The target is a nucleotidyltransferase domain-containing protein from Verrucomicrobiota, of which the sequence below may represent one domain. The site considered here spans a helical face and the neighbouring strands and loops.

Target sequence: MPRISEKQRLQLIEALAAFKPAVIYLFGSFGTPSQHQGSDMDIAFLPSVATDPVACFRIAGELTELFGRQVDLVNLTQASTVFAKEVLRTGTPIAADSPALQQQFEMLTLADYARLNEERQAVLAS

The binder is a 119-residue nanobody (VHH) that starts as: QVKLQESGGGLVQPGGSLRLSCASSVPLSSNLDMGWYRQAPGKQRELVAGIVGGDSTAYADSVKGRFTISRDDAKNTVFLQMNSLTTEDTAVYYCNAQRNEGEMLSVYWGQGTQVTVSS

Predicted starting complex, target first:
């Protein structure tokens, strides 16, 4: 079963269109068997153009209105490696205009995460 | 949780002015962006004005030059000064706050205040 309706998917694509996202992820528990009453809709996106904070402010407000629930919005170019890894772990791509950029992002995130773990292990061993 | 309380709405004649206030339950300097939306009957809620990052302001084209958003950090309050009002400005005005909690943006709404522009 899809995690969101096709209507919701199209609404997300339209709302984020100004950022030309290479990929949009739905992450967290929404649309999964773990979803509970009042679960947030957690959205992450990988923009292809520079994002302006006022546009993000406008779009986040619009999304909460459209879906009638708390929507959390994450710009993946601004996310830490640890947070991006969590998006990949729990997330489902719901739209991908550039599969190549999506693949590059995912590979780099996993590689950076592995490097962080190696560095942490070296520090703790010293 | 951020709680928002709007005030200052009411009935005003065309060409008149109103000043809306939105008090926040948390300090404005804690990565809290604020703004105003409005919703006319039968229409989608739309952004009217916003203060983002403490100093970046933006306005809908329909209100530029007539509306001014400002903040008073000591009072945890954001204001919307609305001048040269027309009947097209009639709507429920909602205060909106967006709290940046590191990597995730959380959105909060006030209950709304009615503005009616009528002769």
């Amino acid at each position: 079963m899809p995690r969101i309706s096709e209507k919701q998917r199209l609404q997300l694509i339209e709302a984020l269109a100004a950022f030309k996202p290479a990929v949009i992820y739905l992450f967290g528990s929404f649309g999964t068997p773990s979803q509970h009453q009042g679960s947030d809709m957690d959205i992450a996106f990988l923009p292809s153009v520079a994002t302006d904070p006022v546009a993000c402010f406008r779009i986040a407000g619009e999304l909460t209105e459209l879906f009638g629930r708390q929507v959390d919005l994450v710009n993946l170019t601004q996310a830490s490696t640890v947070f991006a890894k969590e998006v990949l772990r729990t997330g489902t791509p719901i739209a991908a205009d550039s599969p190549a950029l999506q693949q590059q992002f995912e590979m780099l995130t996993l590689a950076d995460y592995a490097r962080l773990n190696e560095e942490r292990q070296a520090v703790l061993a010293s | 949780q951020v709680k928002l309380q709007e005030s200052g709405g009411g009935l005003v004649q065309p060409g008149g002015s109103l000043r809306l206030s939105c008090a926040s339950s948390v300090p404005l300097s804690s990565n809290l962006d604020m703004g105003w939306y409005r919703q006319a009957p039968g229409k989608q809620r739309e952004l009217v004005a916003g203060i983002v990052g403490g100093d970046s302001t933006a306005y809908a084209d329909s209100v530029k030059g007539r509306f001014t958003i400002s903040r008073d950090d000591a009072k945890n309050t954001v204001f919307l000064q609305m001048n040269s009002l027309t009947t097209e400005d009639t709507a429920v005005y909602y205060c909106n706050a967006q709290r940046n909690e590191g990597e995730m943006l959380s959105v909060y709404w006030g209950q709304g205040t009615q503005v009616t522009v009528s002769s």

Residues are numbered sequentially along each chain, not by an antibody scheme. All structures and outcomes come from comparing computed models, and none is measured. Each design is built on the best one so far, the incumbent, and compared with it.

## Design 1: D33H+E103G

These mutations replace Asp33 in the binder's CDR1 and Glu103 in its CDR3. Neither has assignable contacts, because the starting design cannot be placed reliably on the target. If both mutations are made, the binder is predicted to bind better, and this design becomes the incumbent.

His33 rests against target Phe57, and Gly103 forms a main-chain hydrogen bond with target Asn75. An aromatic partner for Phe57 and a more pliable loop may both help, but their effects cannot be separated.

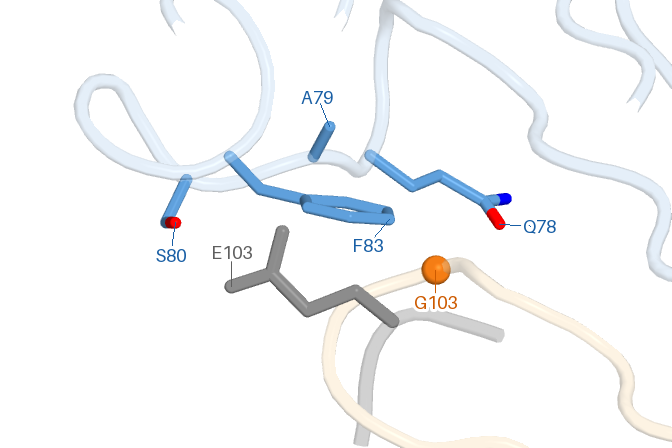
E103G near target Gln78, Ala79, Ser80 and Phe83, with the old side chain in gray, the new residue in orange and the target's residues in blue. Throughout, dashed lines are the polar contacts of just the one model drawn; only those that persist from model to model count as bonds in the text.

## Design 2: M104R

Met104 in CDR3 lies against target Asp72, Val74 and Phe83. The M104R variant is expected to bind more avidly than the incumbent and replaces it.

Arg104 keeps those contacts and adds salt bridges to target Asp42 and Asp72. Arginine probably suits this mixed patch because its aliphatic stem packs like methionine while its charged tip pairs with the carboxylates.

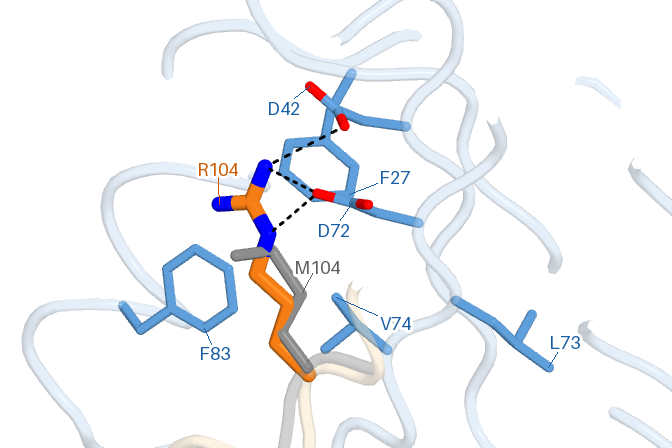
M104R among target Phe27, Asp42, Asp72, Leu73, Val74 and Phe83.

## Design 3: G53N+S56I+N100V+G102D

Binder Gly53 and Asn100 make no persistent target contact. Ser56 grazes target Val54, and Gly102 brushes target Gln78, Ala79, Ser80 and Phe83. Were the binder to take on all four mutations, the predicted result would be improved binding, so all are carried forward.

Asp102 packs against Ala79, Ser80 and Phe83 and hydrogen-bonds to both the backbone and side chain of Ser80. Asn53 and Ile56 only skim target Pro53 and Val54, respectively, and Val100 stays unengaged. Framework Tyr37 gains a hydrogen bond to the backbone of target Phe57. Asp102 changes the contacts most, although this design isolates no single mutation.

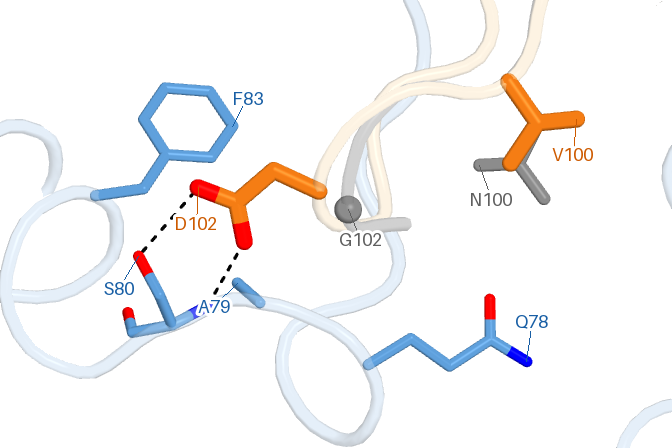
G102D and N100V, shown with target Gln78, Ala79, Ser80 and Phe83.

## Design 4: N53Y+N96Q

Binder Asn53 and Asn96 lightly touch target Pro53 and Phe57, respectively. Incorporating N53Y+N96Q is predicted to reduce affinity, and the incumbent stands.

Tyr53 packs against Pro53, and Gln96 grazes target Phe57 and Gly61. However, binder Tyr37 loses its hydrogen bonds to the backbone of target Phe57 and Arg58, along with its packing against Gly61. These losses may outweigh the local gain.

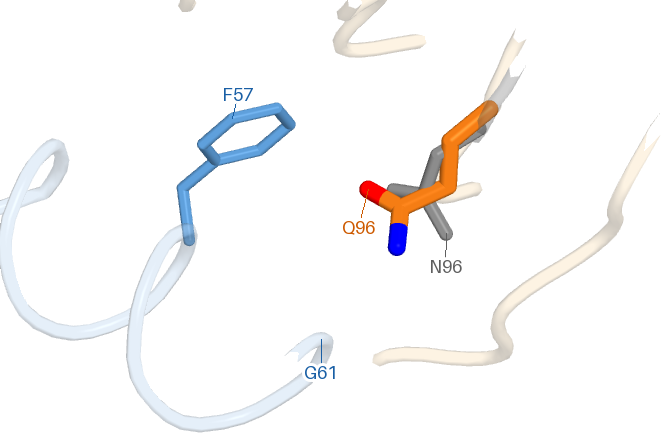
N96Q beside target Phe57 and Gly61.

## Design 5: V52Y+Q98Y

Val52 in CDR2 sits against target Pro53, Val54 and Phe57, while Gln98 in CDR3 contacts Phe57 and hydrogen-bonds to its backbone. The model predicts severely impaired binding for this pair, and neither mutation is kept.

The variant has no reliable placement, so its contacts are unknown. Two bulky rings might crowd the surface around Phe57, but either mutation could be responsible.

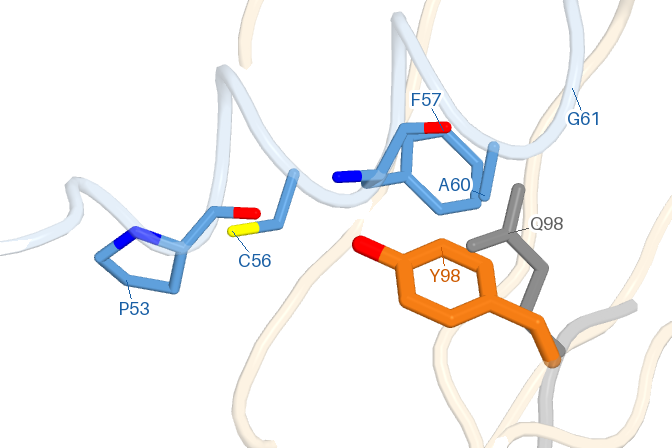
Q98Y with the variant laid onto the earlier design's pose, near target Pro53, Cys56, Phe57, Ala60 and Gly61.

## Design 6: L105Y

Leu105 in CDR3 contacts target Cys56 and shares a backbone hydrogen bond with target Leu73. The computed consequence of L105Y for complex formation is a gain, making this design the incumbent.

Tyr105 preserves both interactions and also reaches target Ala60. The larger ring probably covers more of the helix without disturbing the backbone pairing.

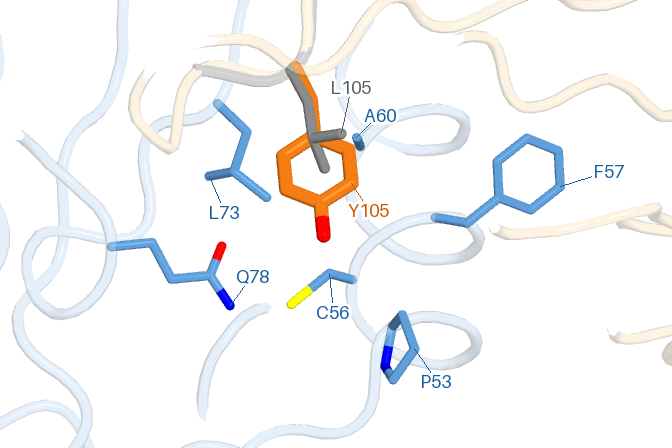
L105Y with target Pro53, Cys56, Phe57, Ala60, Leu73 and Gln78.

## Design 7: G103I

In the incumbent, Gly103 forms main-chain hydrogen bonds with target Asn75 and Gln78. If G103I is made, the binder is predicted to bind far worse, so glycine stays.

The model no longer settles on a dependable complex. A branched side chain may lack room here or may disfavor the loop conformation that those bonds require.

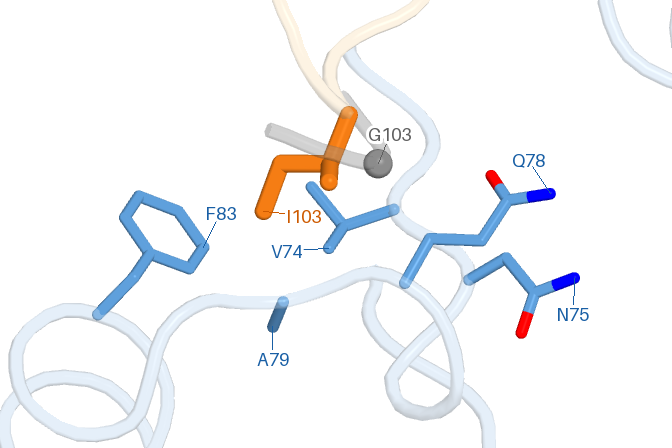
G103I near target Val74, Asn75, Gln78, Ala79 and Phe83.

## Design 8: D102T

Binder Asp102 hydrogen-bonds to target Ser80 and packs against it, Ala79 and Phe83. The D102T variant is expected to bind less avidly than the incumbent and is set aside.

Thr102 makes only glancing contact with target Gln78, Ala79 and Ser80, and binder Gly103 loses its bond to Gln78. Threonine apparently cannot replace a carboxylate that accepts hydrogen bonds from both parts of the serine.

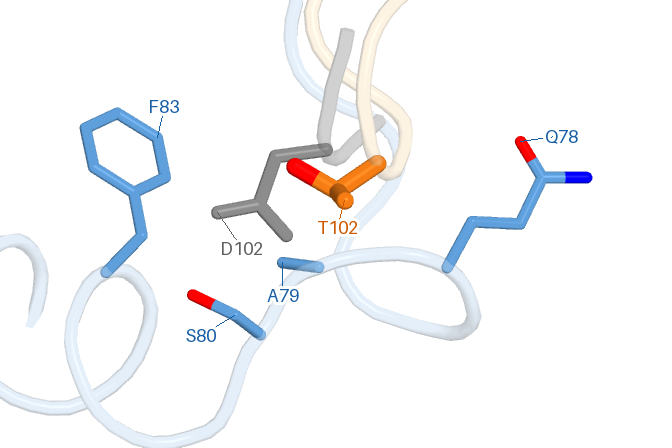
D102T beside target Gln78, Ala79, Ser80 and Phe83.

## Design 9: M34F

Met34 in CDR1 has marginal contact with target Phe57. Were the binder to take on M34F, the modelled result would be essentially no change in binding, and the incumbent is retained.

Phe34 is similarly peripheral to Phe57, which suggests that this side chain contributes little to the interface.

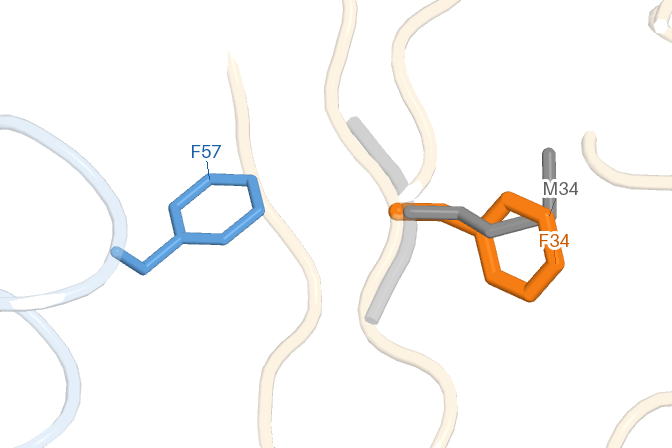
M34F near target Phe57.

## Design 10: R104I

Binder Arg104 forms salt bridges with target Asp42 and Asp72 and lies along Asp72, Val74 and Phe83. Incorporating R104I lowers the predicted affinity, so arginine remains.

Ile104 still meets Val74 and Phe83 but cannot form salt bridges. Binder Asp102 also loses its hydrogen bonds to target Ser80 and its packing against Ala79. With methionine and isoleucine both trailing arginine, hydrophobic contact appears to supply only part of what this patch favors.

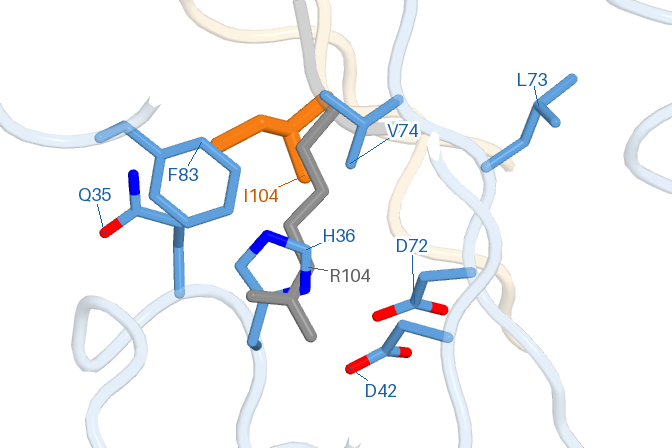
R104I among target residues including Asp42, Asp72, Val74 and Phe83.

## Design 11: N96Q

Binder Asn96, which just reaches target Phe57, is now mutated alone. The model predicts roughly unaltered binding, and the mutation is not adopted.

Gln96 gains a hydrogen bond to the backbone of target Gly61. Meanwhile, binder Tyr37 loses its bond to target Arg58, and binder Trp109 loses its packing against Gly61 and its bond to target Thr64. These changes may cancel. The setback in design 4 may therefore reflect N53Y or the combination, although the incumbent has since acquired L105Y.

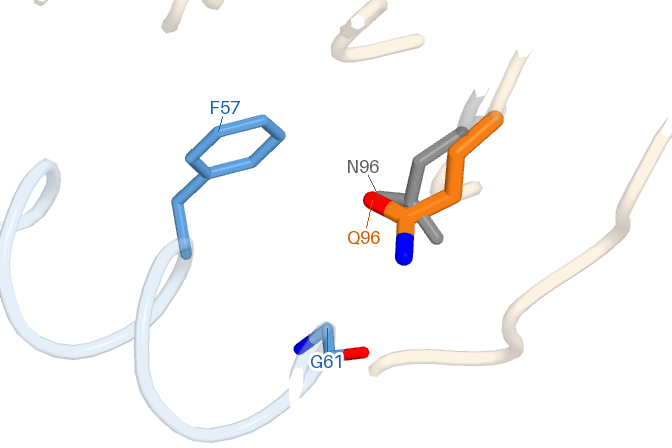
N96Q with target Phe57 and Gly61.

## Design 12: G103P

This mutation again replaces binder Gly103, the backbone partner of target Asn75 and Gln78. The computed consequence for complex formation is a large loss, and the incumbent holds.

No trustworthy binding geometry emerges. Proline lacks an amide hydrogen and restricts the backbone. Since isoleucine retains that hydrogen and also fares badly, glycine's small size or conformational freedom is the likelier common explanation.

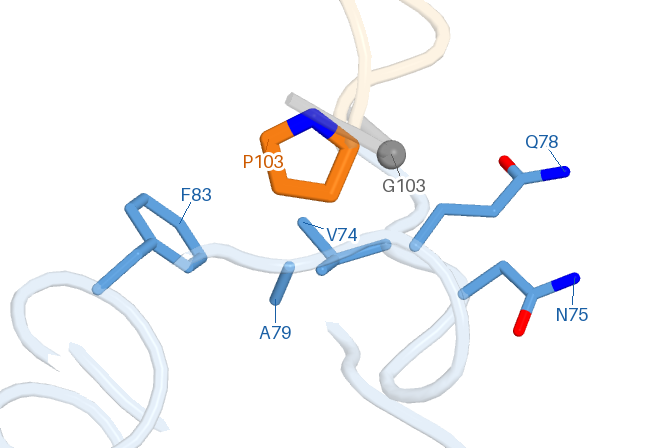
G103P near target Val74, Asn75, Gln78, Ala79 and Phe83.

## Design 13: G50D

Gly50 in CDR2 makes faint contact with target Phe57. If G50D is made, the binder is predicted to bind worse, so the mutation is dropped.

Asp50 finds no lasting target partner, and the binder shifts. Its Val100 now meets Phe57, and its Tyr105 meets target Pro53 and Phe57. However, binder His33 stops packing against Phe57, and Tyr37 loses its bond to target Arg58 and its packing against Gly61. An unpaired charge near this hydrophobic surface may drive the rearrangement.

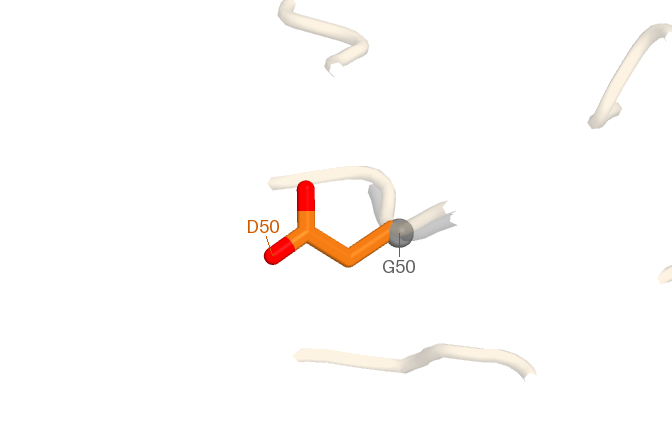
G50D with the old binder laid onto the new pose and no target residue close enough to be drawn.

## Design 14: V52F

Binder Val52 nestles against target Pro53, Val54 and Phe57. The V52F variant is expected to bind less avidly than the incumbent and is not kept.

Phe52 retains Val54 and Phe57 but loses Pro53, while binder Tyr37 gains packing against Phe57. Compact valine seems to fit this spot better than an aromatic ring, consistent with design 5.

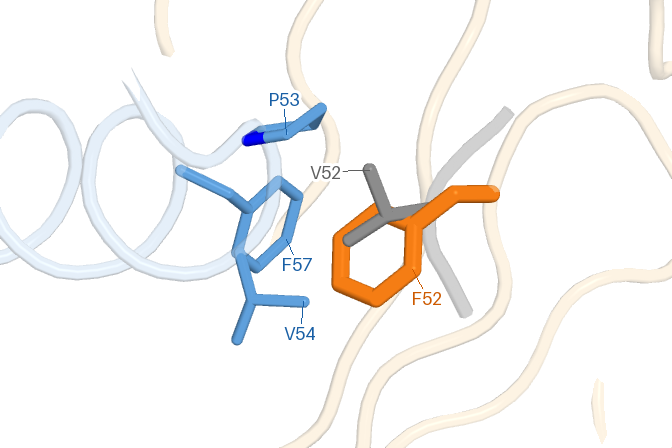
V52F against target Pro53, Val54 and Phe57.

## Design 15: V52Y+D102L

Binder Val52 contacts target Pro53, Val54 and Phe57, while Asp102 engages target Ala79, Ser80 and Phe83. Were the binder to take on both mutations, the predicted result would be a large loss of binding. The incumbent is unchanged.

The binder moves, leaving Tyr52 without stable contact and Leu102 merely brushing target Gln78 and Ala79. Binder Val100 and Tyr105 gain the same contacts as in design 13, but Tyr37 loses its bond to target Arg58 and its packing against Gly61, and binder Leu47 no longer packs against Phe57. Extra bulk at position 52 and lost hydrogen bonding at position 102 plausibly both contribute.

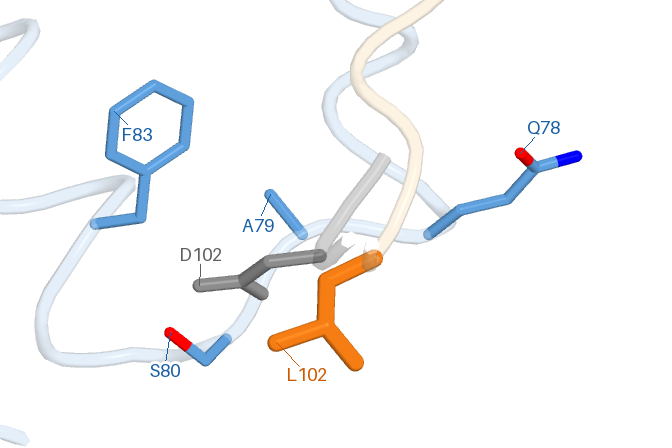
D102L near target Gln78, Ala79, Ser80 and Phe83.

## Final design and target preferences

Design 6 is the best overall, carrying D33H+G53N+S56I+N100V+G102D+E103G+M104R+L105Y. It is predicted to bind far better than the starting design, and its interface is modelled with confidence.

Final sequence: QVKLQESGGGLVQPGGSLRLSCASSVPLSSNLHMGWYRQAPGKQRELVAGIVNGDITAYADSVKGRFTISRDDAKNTVFLQMNSLTTEDTAVYYCNAQRVEDGRYSVYWGQGTQVTVSS

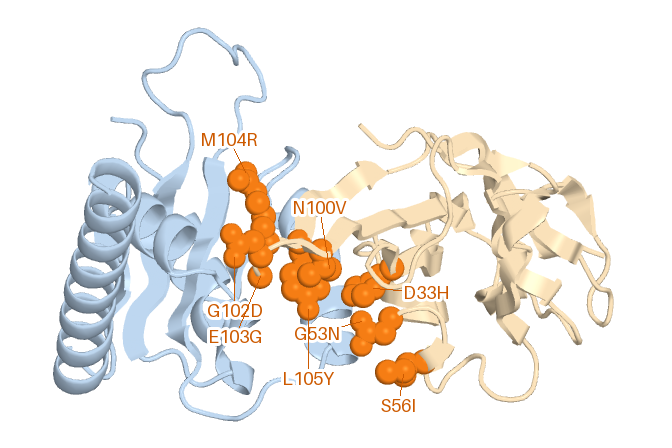
The final complex, with the target in pale blue, the binder in pale orange and the side chains that differ from the start as orange spheres.

The predictions favor a CDR3 that follows the target's strand and adjoining loop. Binder position 102 suits an aspartate that bonds to target Ser80, and position 103 a glycine that pairs with target Asn75 and Gln78. Position 104 suits a long, positive side chain reaching target Asp42 and Asp72, and position 105 a tyrosine covering target Cys56 and Ala60. Backbone bonds from binder Tyr105 to target Leu73, and from binder Val107 to target Gln70 and Asp72, extend this pairing.

On the helical face, the models favor surrounding target Phe57 with binder His33, Tyr37, Leu47, Gln98 and a compact, hydrophobic Val52. Binder Ala58, Gln44 and Trp109 add contacts along the same helix. The predictions argue against aromatic bulk at binder position 52, aspartate at 50, and replacing Asp102, Gly103 or Arg104. They also suggest judging any new contact by what it costs elsewhere, particularly at framework Tyr37 and Trp109.